The target is a hemerythrin-like metal-binding protein from Pseudomonadota, possibly a single domain of it.

Target sequence: MSNPPVFTWSDRFLLGHRTIDDTHREFVDCVDALLRARDAEIPAALDAFARHAEAHFAQEDAWLSAADFPTGGDCHIDEHAKVMASVREVQELVAKGEVEIARELAQALMDWFPGHADYMDSALATWLVKKSHDGRPLVLRRKENL

Starting minibinder, 75 residues: NDEEVVRRLIRVLTRIYALELLNFVRRKLREAEEAGELGEEGIERIIEEAIELLIRILLRIRRTVERFRRRRRRR

The site is a mostly helical surface spanning target E79 to M120, where hydrophobic and aromatic side chains lie among many acidic ones. None of these binders has been made or assayed, so all structures and binding effects are predictions. Each round mutates the baseline, meaning the best binder so far.

## Round 1: I16L and Y17W

Both mutations sit in binder helix 1, with no prior contacts to describe because the starting design cannot be placed reliably on the target. The variant scores about level with it. Its placement is just as uncertain, so the baseline stays and we learn little about either position.

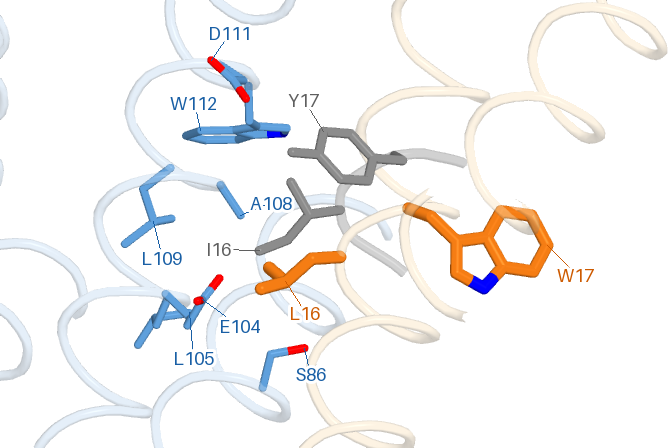
I16L and Y17W near target S86, A108, D111 and W112, with old side chains gray, new ones orange and target residues blue. Here and below, any dashes link polar atoms that lie close in one sampled model; only those that persist from model to model count as bonds in the text.

## Round 2: R30I

Binder R30, further along helix 1, likewise has no assignable contacts. Isoleucine here is expected to enhance affinity greatly, and this becomes the baseline. The binder now docks convincingly, with I30 against target Y119. A branched hydrocarbon probably suits that aromatic ring better than a flexible, charged side chain does.

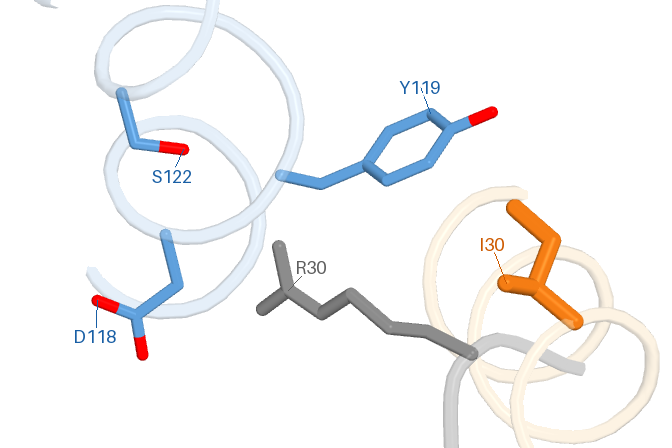
R30I with target D118, Y119 and S122.

## Round 3: R72S

In binder helix 2, R72 forms a salt bridge with target E98. Serine leaves the score essentially unchanged and is not kept. It has no lasting target contact, while binder R60 picks up target Q107, so the bridge looks dispensable.

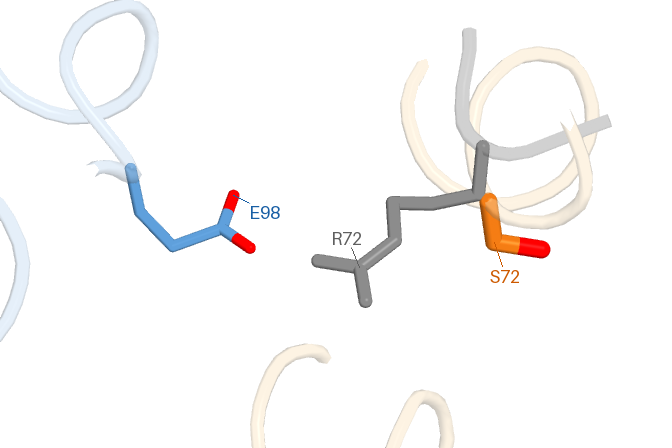
R72S beside target E98.

## Round 4: R8Y

Binder R8, early in helix 1, lies against target E89 and L93 and pairs with E89 and E92, despite the nearby positive charge of target K96. The tyrosine variant scores below the baseline and is dropped. Y8 retains only target L93, and binder V12 loses its backbone hydrogen bond to target S86 and its contact with E89. The salt bridges apparently outweigh any repulsion from the lysine.

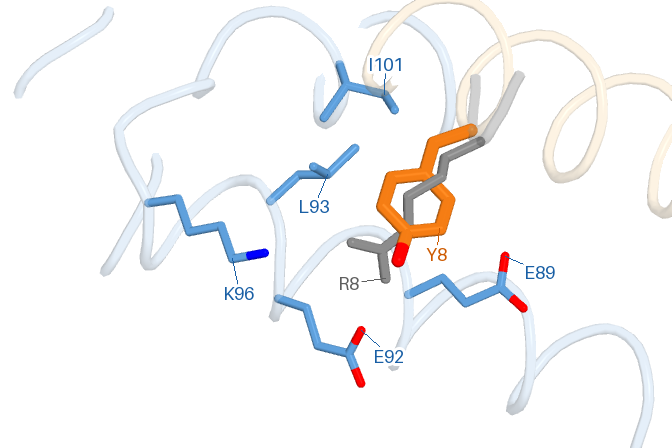
R8Y with target E89, E92, L93 and K96.

## Round 5: E20L and R75K

E20 in binder helix 1 rests against target D111 and W112, while the terminal R75 grazes target E98. Together the mutations are expected to reduce affinity sharply, and both are discarded. The binder no longer has a dependable docked position. E20L is the likelier cause given its central location, but it is not tried alone.

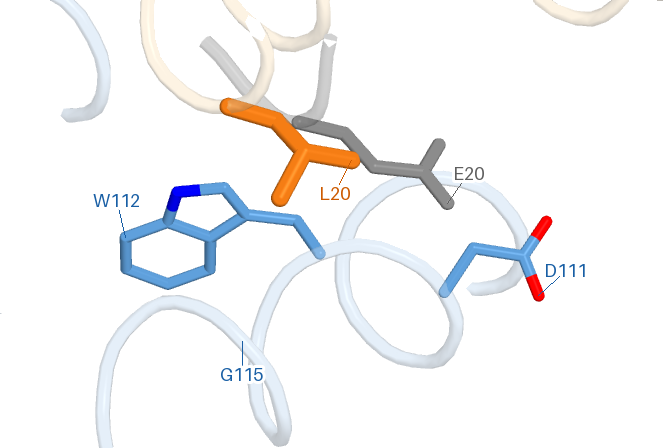
E20L near target D111, W112 and G115.

## Round 6: R75M

Here only the binder's terminal R75, which brushes target E98, changes. Predicted affinity holds steady, and so does the baseline. Methionine finds no consistent partner, and binder R71 stops packing against target E100, suggesting that this tip contributes little.

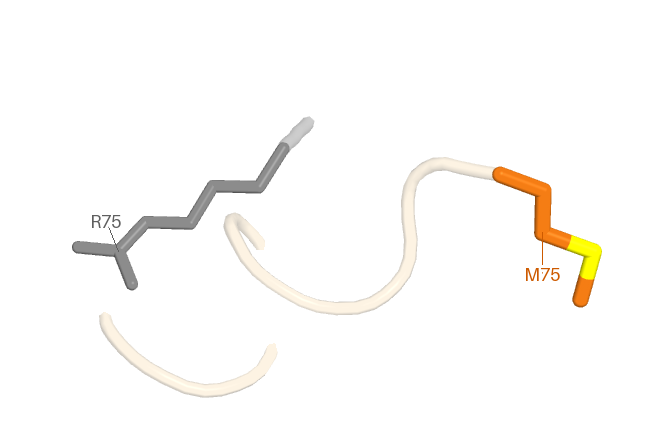
R75M, with the old binder overlaid on the new pose and no target residue near enough to draw.

## Round 7: R71K and R72H

These arginines in binder helix 2 form salt bridges, R71 with target E100, which it also lies against, and R72 with target E98. The variant is neither superior nor inferior by the score and is not adopted. K71 keeps its bridge, H72 hydrogen-bonds to target E98, and binder V5 gains target L93. Other polar partners seem adequate for these glutamates.

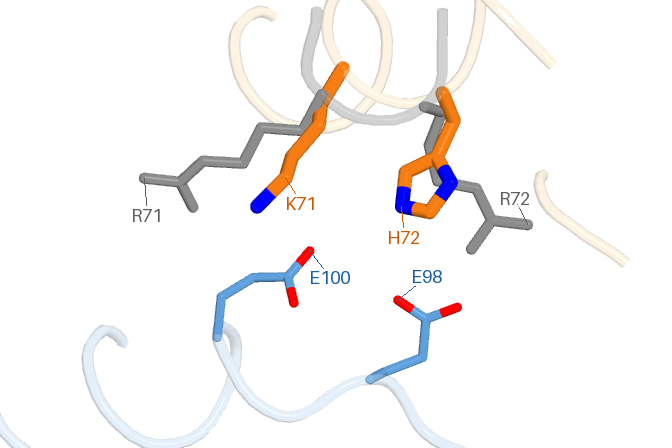
R71K and R72H with target E98 and E100.

## Round 8: I16F

I16, in the middle of binder helix 1, nestles among target S86, A108, L109 and W112. Phenylalanine is far inferior by the score, so isoleucine stays. The ring gives up target S86, keeps the rest and reaches V83 and L105. Meanwhile, binder V12 and Y17 lose their hydrogen bonds to target S86 and D111, and binder L13 leaves target E104. The added bulk probably pushes its neighbours out of place.

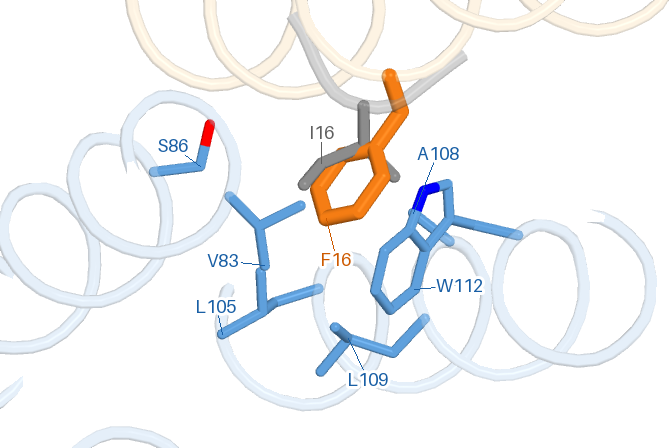
I16F among target V83, S86, L105, A108, L109 and W112.

## Round 9: L13A and Y17L

On binder helix 1, L13 touches target E104, while Y17 covers target A108 and D111 and hydrogen-bonds to the latter. This pair scores far below the baseline and is rejected. Neither replacement holds a target contact, and binder V12 and R15 lose their hydrogen bonds to target S86, although some contacts appear elsewhere. Smaller side chains may leave the centre unsupported, but the two effects cannot be separated.

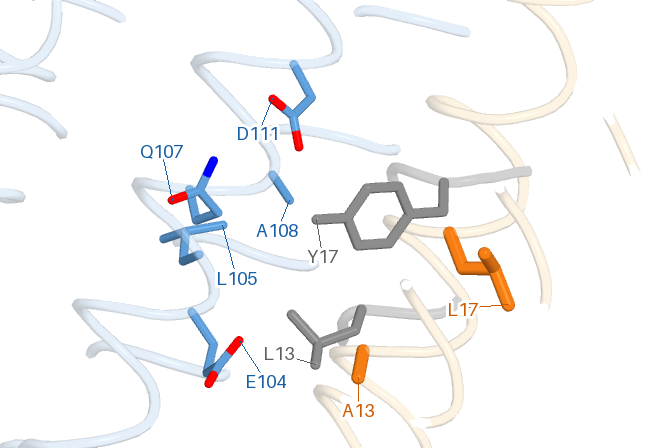
L13A and Y17L near target E104, A108 and D111.

## Round 10: T64N and R71Y

In binder helix 2, T64 contacts and hydrogen-bonds to target E104, and R71 pairs with target E100. No real change in affinity is expected, and neither mutation is carried forward. N64 reproduces threonine's interactions, while Y71 leans on target E100 without a salt bridge, so that charge pair appears optional.

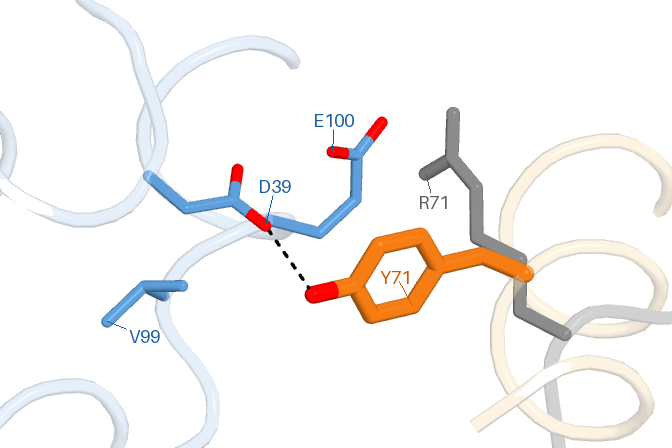
R71Y with target D39, V99 and E100.

## Round 11: V5H and Y17I

V5, near the start of binder helix 1, touches target E98, and Y17 engages target A108 and D111. The mutations are expected to reduce affinity substantially, so the baseline stands. H5 shifts to target K96, I17 makes no stable contact, and binder E20 loses target W112. As in round 9, an aliphatic residue seems to lack tyrosine's reach and hydroxyl bond, though V5H may share the blame.

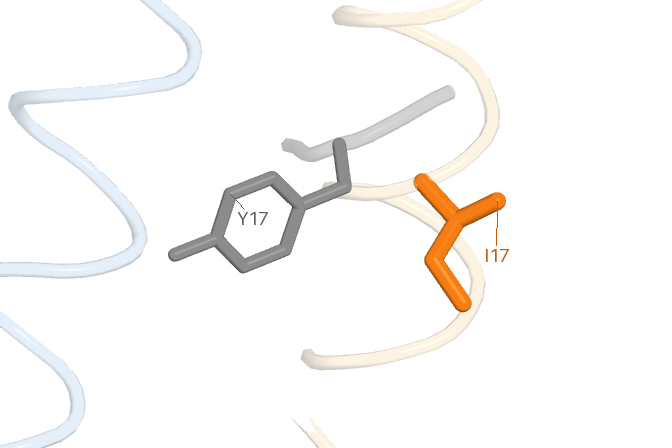
Y17I, with the old binder superimposed on the new pose and no target residue within drawing range.

## Round 12: L9A and L19F

Both leucines are in binder helix 1, L9 against target I101 and L19 against target E79 and K82. The result is roughly a tie, leaving the baseline in place. A9 only skims its partner, and F19 keeps leucine's contacts. Binder V12 and L13 now meet target I101, which may compensate for the smaller alanine.

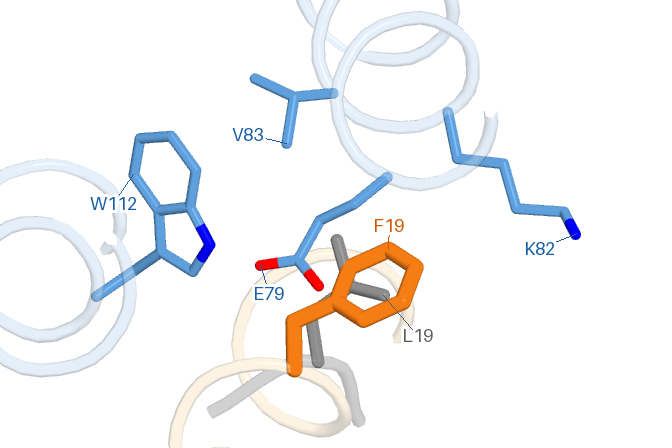
L19F with target E79, K82, V83 and W112.

## Round 13: L9Y and L13N

Binder L9 and L13 lie a helical turn apart, on target I101 and E104 respectively. By the score, the double mutant is markedly inferior, and it is set aside. Y9 touches target L93, E98 and I101 and hydrogen-bonds to E98, but N13 hardly reaches target I101 and E104. Losing leucine at 13 would fit round 9, although the bulky tyrosine could also hurt.

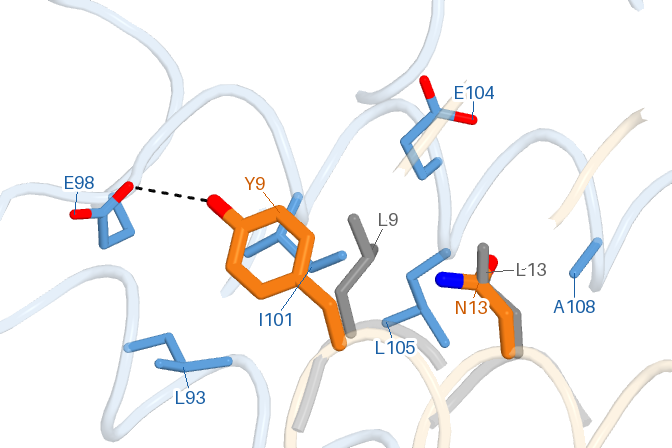
L9Y and L13N near target L93, E98, I101 and E104.

## Round 14: I16N and E20Y

Binder I16 occupies the patch around target A108, L109 and W112, with binder E20 alongside on target D111 and W112. The variant scores below the baseline and is not retained. Y20 keeps glutamate's partners, whereas N16 trades its packing for a hydrogen bond to target S86. A polar amide plausibly suits this hydrophobic patch poorly, but neither mutation is isolated.

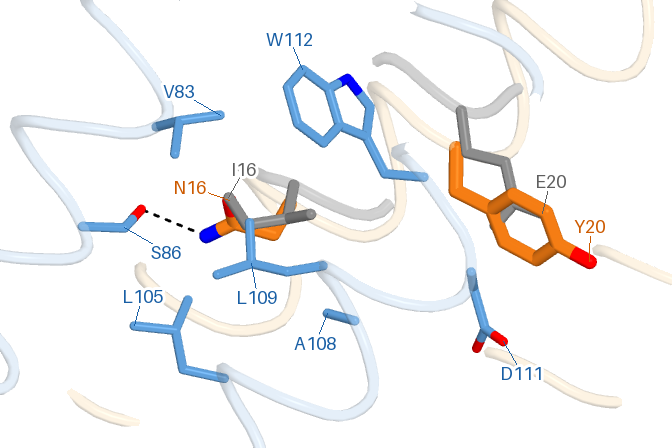
I16N and E20Y with target S86, A108, L109, D111 and W112.

## Round 15: L13Q and F68M

Binder L13 sits against target E104, and F68 in binder helix 2 has only a glancing contact with target E98. Replacing both is expected to reduce affinity greatly, so neither change is kept. No reliable complex emerges, leaving no contacts to explain the loss. Still, every variant lacking L13 has fared badly, always alongside another mutation.

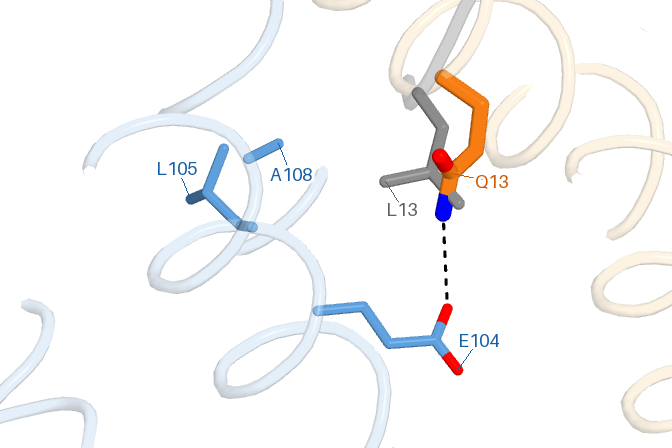
L13Q near target E104, L105 and A108.

## Round 16: R26M and R27L

In binder helix 1, R26 forms a salt bridge with target E79 and touches Y119, while R27 has no regular partner. This variant scores above the baseline and replaces it. M26 loses the bridge but keeps target Y119, L27 covers target G115, D118 and Y119, and binder N23 gains target G115 and Y119. The pair probably extends the hydrophobic patch around binder I30, though neither mutation can be credited alone.

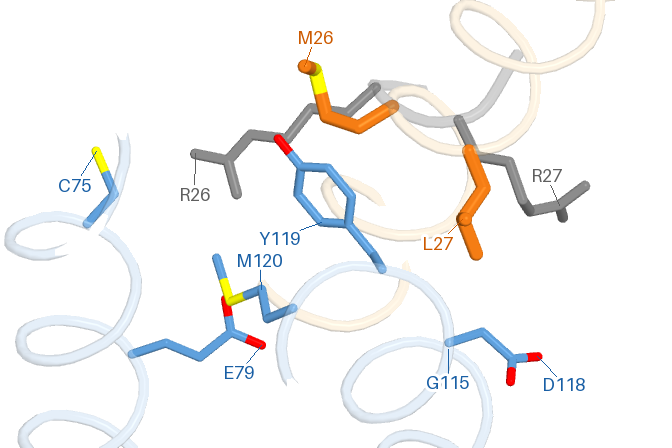
R26M and R27L with target E79, G115, D118 and Y119.

## The resulting design

The best design carries R30I, R26M and R27L. It scores far above the start and has a confidently predicted interface.

Final sequence: NDEEVVRRLIRVLTRIYALELLNFVMLKLIEAEEAGELGEEGIERIIEEAIELLIRILLRIRRTVERFRRRRRRR

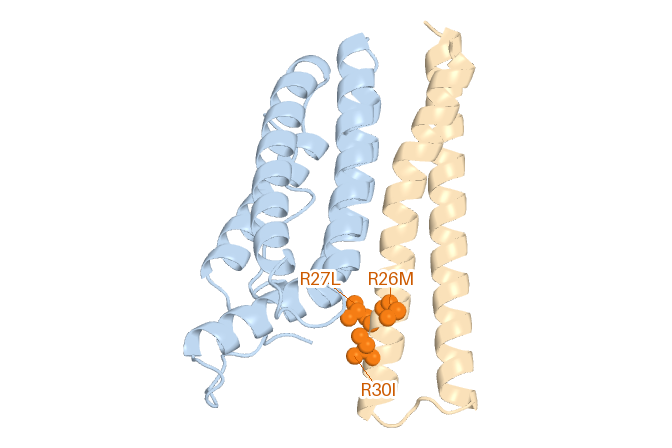
The final complex, with the target pale blue, the binder pale orange and side chains changed from the start as orange spheres.

## What the predictions favor

The predictions favor hydrophobic side chains around target Y119, most clearly at binder position 30 and jointly at 26 and 27. In the middle of helix 1, they favor the moderately sized I16 against target A108, L109 and W112. Paired mutations also suggest keeping binder L13, Y17 and E20. Binder R8, R11 and R15 supply positive charge around target E89, though only R8 is probed.

Helix 2 adds mostly polar contacts, and its end tolerates the substitutions tried at 71 and 72 without gaining from them. The changes to avoid are a bulky ring or, probably, a polar residue at 16, loss of the salt bridges at 8, and, more tentatively, small or polar residues at 13 and aliphatic ones at 17 or 20.